# Reshaping a minibinder against a DUF1149 family protein

A glutamate sits in a loop just past the end of a strand in the DUF1149 family protein of Tetragenococcus halophilus, with more acidic side chains around it. The starting design, a 93-residue minibinder, laid its second strand along that target strand and brought a tryptophan, a tyrosine and several arginines to the site. All structures and binding effects described here were predicted by computer, and none was measured in a laboratory.

Target sequence: MGQKRDYEFERFSLGKLEFVPYPFEEGLTYEASLIPEINEDNENSARLTINFKLSSVENGNCIFYIEDTAYFTINDEFGDFDIKNETVQEMVDVVTKDIVKLVYDISIKAFDQPISLNINAQSFVEQMENN

Starting binder: MSSFGDRPYVVELRWYLDEPSAELVDAARRELERHGLAPYAQVRLYWSSRRDRPEIRVRVRADSPEELERLKLRVKAVLNRILGPPQGEVFIR

Each round mutated the reference, meaning the best binder so far, and was compared with it.

## Round 1: Positions 42, 48 and 57

Mutating Gln42 to Trp, Ser48 to Glu and Arg57 to Tyr gave a large predicted loss in binding, and the starting design remained the reference. Gln42 had hydrogen-bonded to target Asp80, while Ser48 had rested against target Glu40 and Arg57 had grazed it. The variant could not be placed reliably. Repulsion between the new glutamate and target Glu40 was one plausible cause.

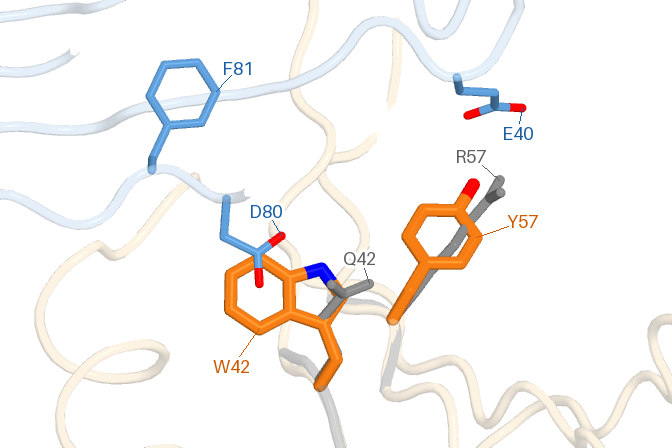
Gln42 to Trp and Arg57 to Tyr are overlaid on the reference pose near target Glu40, Asp80 and Phe81, with old side chains gray, new ones orange and target residues blue. These views use one predicted model apiece and draw its polar contacts as dashes; the text goes by what most predictions agree on, which may be fewer bonds.

## Round 2: Positions 22 and 42

Ala22 to Pro and Gln42 to Met brought a predicted gain, and both were carried forward. In the binder's first helix, Pro22 kept alanine's contact with target Ile35 and added target Leu34. On the second strand, Met42 gave up the hydrogen bond to target Asp80 but lay against target Gly79 and Asp80. That aspartate also gained a salt bridge from binder Arg29 and a hydrogen bond from the backbone of binder Val43. Either mutation may have improved the fit.

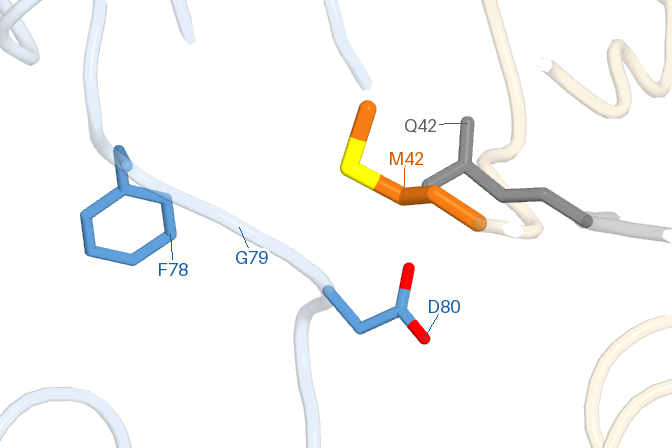
Gln42 to Met is shown beside target Phe78, Gly79 and Asp80.

## Round 3: Positions 50 and 55

Arg50 to Lys with Glu55 to Arg produced a predicted loss and was set aside. Arg55 turned a like-charge approach to target Glu40 into a salt bridge. However, the shorter Lys50 did not keep arginine's bridge to target Asp41, and binder Arg44 lost its bridge to target Glu43. These losses may have outweighed the new pairing.

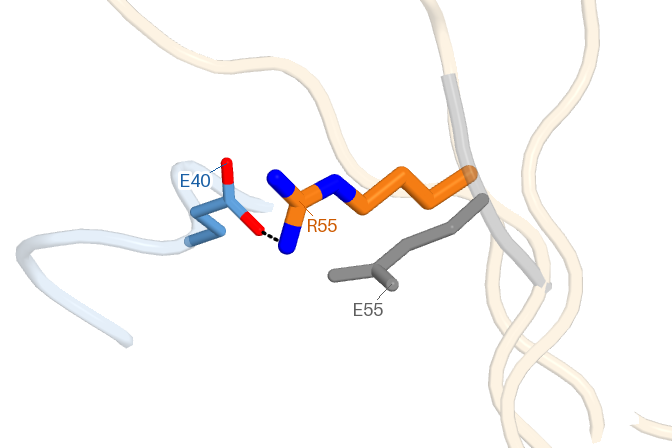
Glu55 to Arg is shown with target Glu40.

## Round 4: Position 48

On its own, Ser48 to Glu caused a large predicted loss, leaving the reference unchanged. The small loop serine had nestled against target Glu40 and hydrogen-bonded to it. With glutamate there, no dependable complex emerged, probably because a longer, negative side chain suited this acidic loop poorly. This mutation alone could have accounted for the result of round 1.

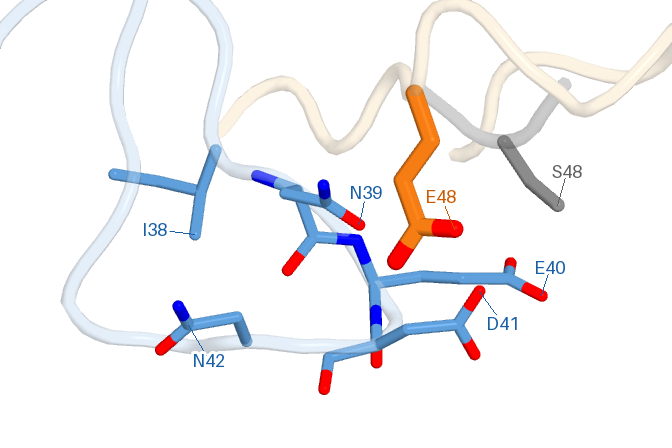
Ser48 to Glu is overlaid on the reference pose beside target Ile38 through Asn42.

## Round 5: Positions 42, 48 and 76

Met42 to Arg, Ser48 to Asp and Lys76 to Arg together led to a predicted loss and were dropped. Asp48 replaced serine's hydrogen bond with a negative charge close to target Glu40 and Asp41, again suggesting repulsion. Arg42 touched target Asp80 but no longer Gly79, and position 76 made no lasting contact with either side chain. Binder Val43 also lost its bond to target Asp80, and binder Arg57 its bridge to target Glu43.

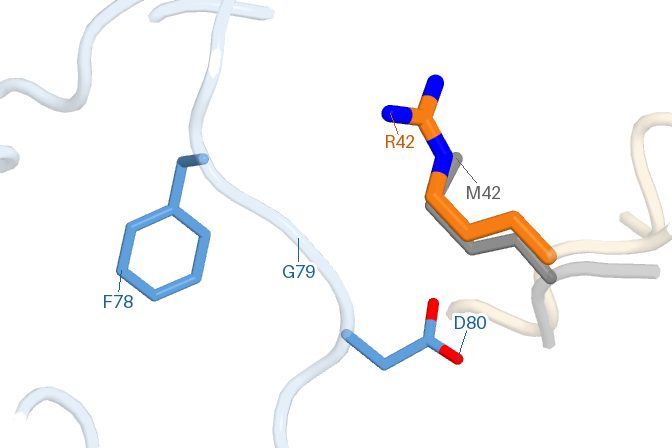
Met42 to Arg is shown near target Phe78, Gly79 and Asp80.

## Round 6: Positions 43 and 57

Changing Val43 to Thr and Arg57 to Ala resulted in a large predicted loss, so neither was kept. Arg57, on the third strand, had formed salt bridges with target Glu40 and Glu43, which alanine cannot do. Val43 had reached target Asp80 through its backbone, which threonine shares. The missing arginine was therefore the simpler explanation, although there was no trustworthy model of the complex to check.

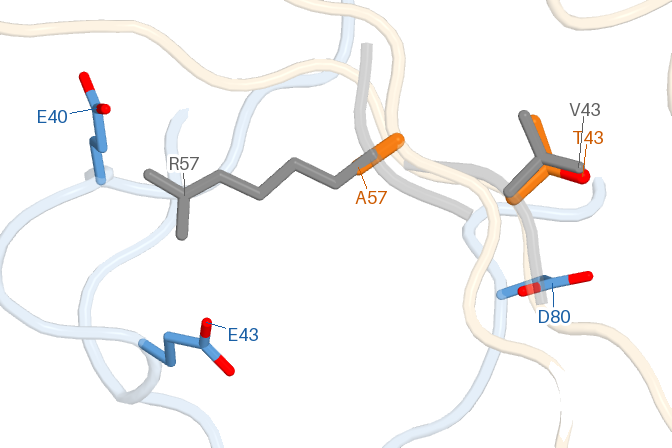
Arg57 to Ala and Val43 to Thr appear with target Glu40, Glu43 and Asp80.

## Round 7: Positions 48 and 50

For Ser48 to Arg plus Arg50 to Asn, the outcome was a predicted loss, and the reference stood. Arg48 exchanged the hydrogen bond to target Glu40 for a salt bridge, but Asn50 let go of target Asp41, and binder Met42 slipped off target Asp80. As in round 3, a new bridge to target Glu40 apparently could not offset changes that included losing Arg50.

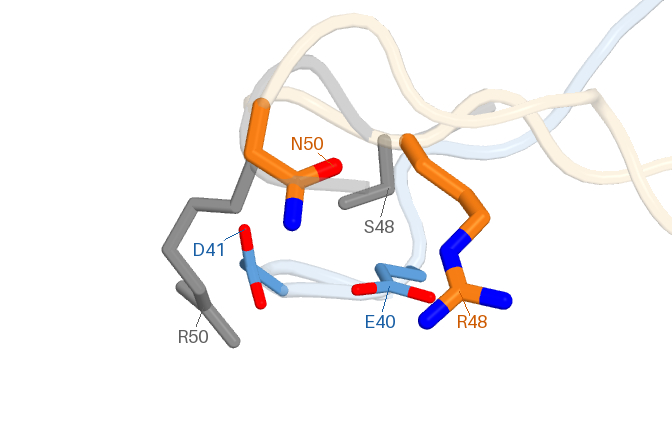
Ser48 to Arg and Arg50 to Asn are drawn beside target Glu40 and Asp41.

## Round 8: Positions 46 and 47

Tyr46 to Ala combined with Trp47 to Tyr gave a large predicted loss and was discarded. Tyr46 had leaned on target Ile38, Glu40 and Glu43, hydrogen-bonding to the last. Trp47 had spread across target Glu37, Ile38, Asn39, Ser45, Ala46, Arg47 and Tyr71, while its backbone paired with target Ile38 and Glu40. The variant's placement was uncertain. A smaller ring at position 47 may have covered that surface poorly, but this round did not separate the two mutations.

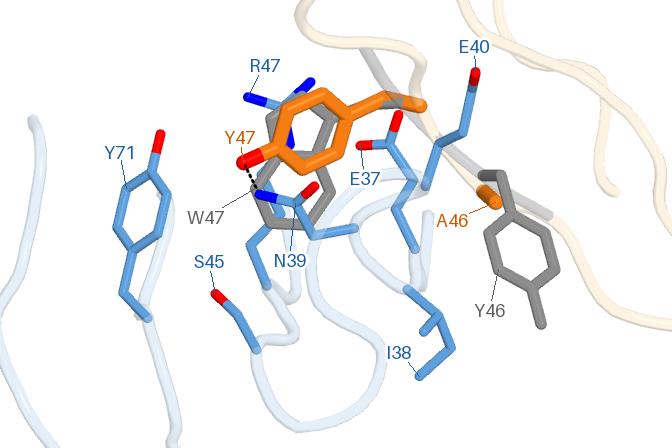
Trp47 to Tyr and Tyr46 to Ala are shown among target residues including Ile38, Glu40, Arg47 and Tyr71.

## Round 9: Positions 43, 45 and 46

Val43 to Arg, Leu45 to Val and Tyr46 to Ile ended in a large predicted loss and were not retained. All three lay on the pairing strand, where Leu45 had touched target Glu37 and bonded backbone to backbone with target Ile38. Altering charge and shape here may have disturbed that pairing or the binder's own fold, but without a credible complex the cause stayed unresolved.

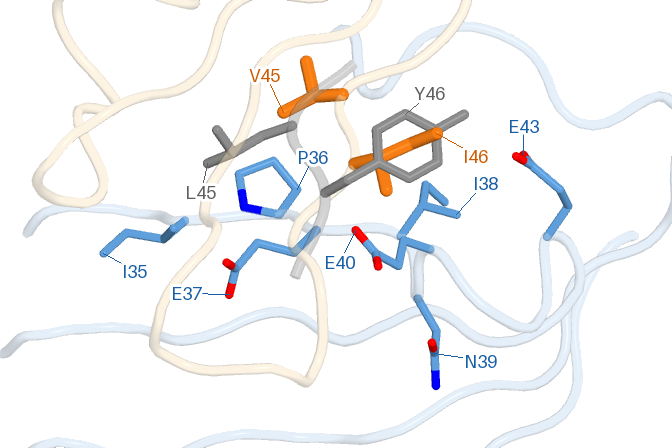
Tyr46 to Ile and Leu45 to Val are overlaid on the reference pose along target Ile35 through Glu40 and Glu43.

## Round 10: Positions 46, 50 and 59

With Tyr46 to Pro, Arg50 to Asp and Arg59 to Glu, the predicted loss was large, and the reference held. The arginines had paired with target Asp41 and Glu43, respectively, so reversing their charges probably turned attraction into repulsion. Proline also lacks a backbone amide hydrogen and tends to distort strands. Any of these could explain why no clear binding arrangement was found.

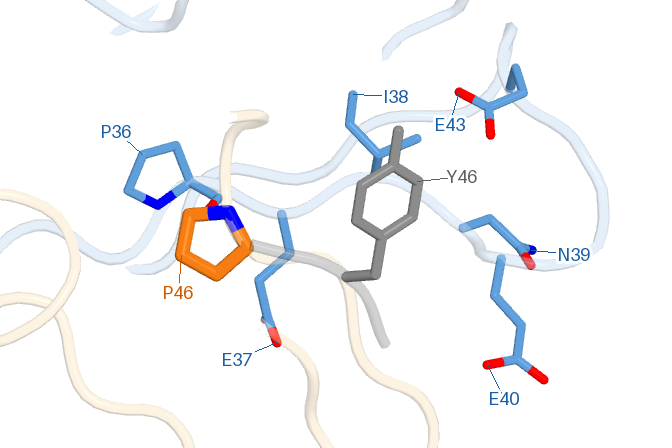
Tyr46 to Pro is overlaid on the reference pose near target Ile38, Glu40 and Glu43.

## Round 11: Positions 20 and 59

Pro20 to Asn and Arg59 to Ala were rejected after a large predicted loss. Pro20 had only brushed target Ile35 and Glu37, whereas Arg59 had formed a salt bridge with target Glu43. The variant had no well-defined position on the target. Removing that bridge, loosening a loop stiffened by proline, or both may have been responsible.

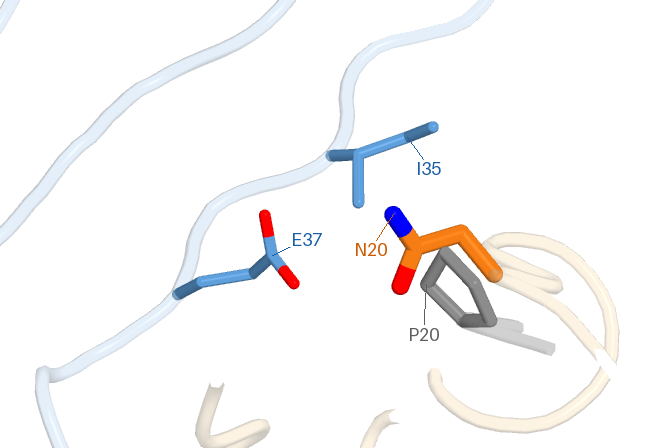
Pro20 to Asn is shown with target Ile35 and Glu37.

## Round 12: Position 45

Leu45 to Met left predicted binding essentially unchanged, and leucine stayed. Methionine made the same contact with target Glu37 and the same backbone hydrogen bond with target Ile38. Two hydrophobic side chains of similar size seemed to serve equally well.

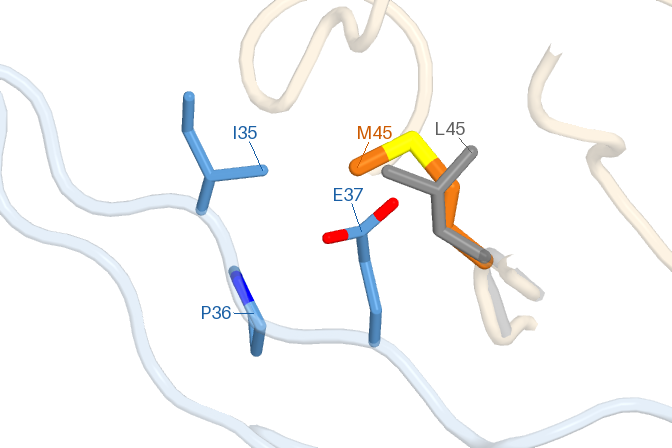
Leu45 to Met appears beside target Ile35, Pro36 and Glu37.

## Round 13: Position 5

The single mutation Gly5 to Phe delivered a large predicted gain and entered the reference. Glycine, in a loop near the binder's amino terminus, had made no lasting contact, whereas the phenyl ring settled against target Glu77. Binder Arg44 also gained contacts with target Asp80 and Phe81. Even an acidic residue offers carbon atoms for a ring to cover, and the added packing apparently outweighed two costs: binder Asp6 came near the like charge of target Glu77, and binder Arg57 lost its bridge to target Glu43.

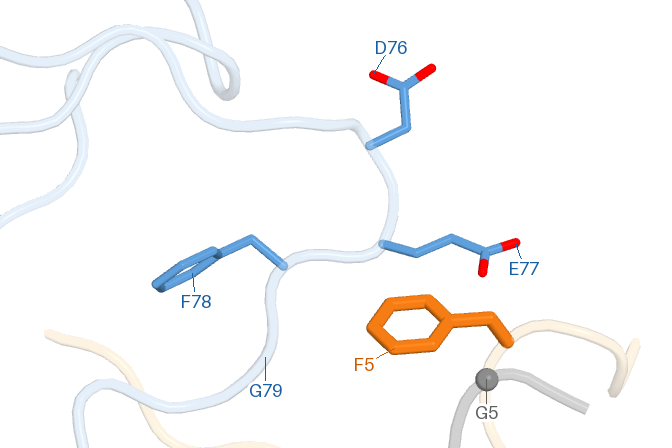
Gly5 to Phe is shown with target Asp76, Glu77, Phe78 and Gly79.

## Round 14: Positions 55 and 91

Glu55 to Gln and Phe91 to Gln made no appreciable difference to predicted binding, so the pair was not adopted. Gln55 replaced the like-charge approach to target Glu40 with a hydrogen bond, binder Arg57 regained its bridge to target Glu43, and binder Asp6 no longer sat near target Glu77. Position 91, on the fourth strand, had no stable target contact before or after. These favorable-looking changes did not explain the flat result.

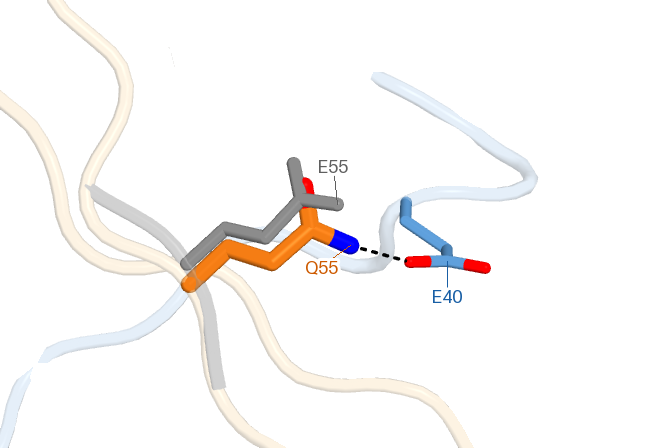
Glu55 to Gln is drawn next to target Glu40.

## Round 15: Positions 5 and 43

Mutating Phe5 to Arg and Val43 to Arg brought a large predicted loss, and neither was carried forward. The ring that had covered target Glu77 was gone, and a long, charged side chain replaced the valine whose backbone had bonded to target Asp80. No reliable complex was obtained. Every variant that replaced Val43 fared very poorly, suggesting a structural role, though it was never mutated alone.

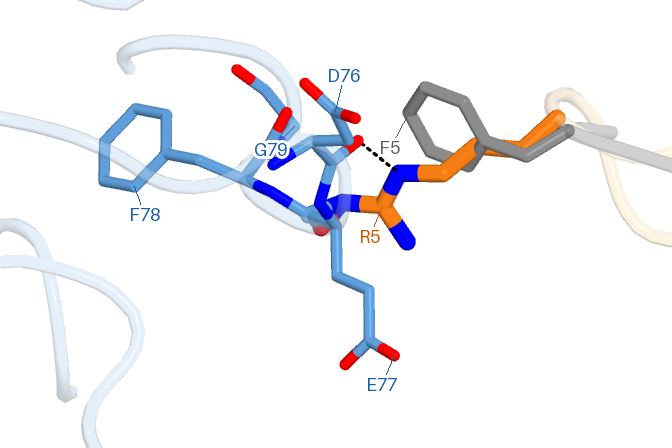
Phe5 to Arg is shown near target Asp76, Glu77, Phe78 and Gly79.

## Round 16: Positions 46, 49 and 55

Tyr46 to Ala, Ser49 to Asp and Glu55 to Gln yielded a predicted gain, and all three joined the reference. Ala46 still touched target Ile38 and Glu40 but gave up target Glu43. Ser49 had only skimmed target Asp41, while Asp49 hydrogen-bonded to target Asn39. Gln55 hydrogen-bonded to target Glu40, and binder Arg57 traded its salt bridge with that residue for packing and a bond to its backbone. Binder Arg44 lost a bond to the backbone of target Phe78.

No single mutation could be credited, and Gln55 had brought no gain in round 14. Because Ala46 was tolerated here, Trp47 to Tyr became the likelier cause of the loss in round 8.

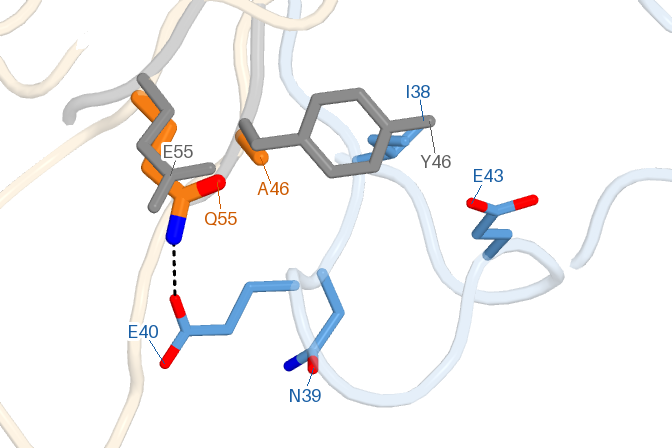
Tyr46 to Ala and Glu55 to Gln appear with target Ile38, Asn39, Glu40 and Glu43.

## The final design and what the target wants

The round 16 variant was the best overall, with a large predicted gain over the start. It carried Gly5 to Phe, Ala22 to Pro, Gln42 to Met, Tyr46 to Ala, Ser49 to Asp and Glu55 to Gln.

Final binder: MSSFFDRPYVVELRWYLDEPSPELVDAARRELERHGLAPYAMVRLAWSDRRDRPQIRVRVRADSPEELERLKLRVKAVLNRILGPPQGEVFIR

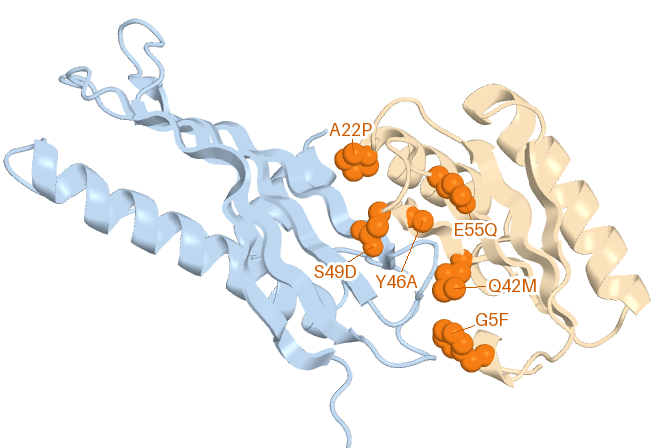
The final complex shows the target in pale blue, the binder in pale orange and the side chains that differ from the start as orange spheres.

The predictions favored a binder whose Leu45 and Trp47 paired through the backbone with target Ile38 and Glu40, with the broad tryptophan ring covering the adjacent surface. Position 45 accepted leucine or methionine, and position 46 could be as small as alanine. Around target Glu40, Asp41 and Glu43, they favored a small hydrogen-bond donor at binder position 48 and arginines at 50, 57 and 59, with neutral Gln55 fitting alongside.

At the edges, the clearest predicted gain came from an aromatic ring at binder position 5 against target Glu77. Pro22 and Met42 helped as a pair, packing near target Ile35 and Asp80.

The predictions argued against an acid at binder position 48, although one was accommodated at 49, where it reached target Asn39. Less directly, since the evidence came from combined mutations, they also disfavored shrinking Trp47, replacing Val43, putting proline in the pairing strand and removing the arginines that faced the target's acidic loop.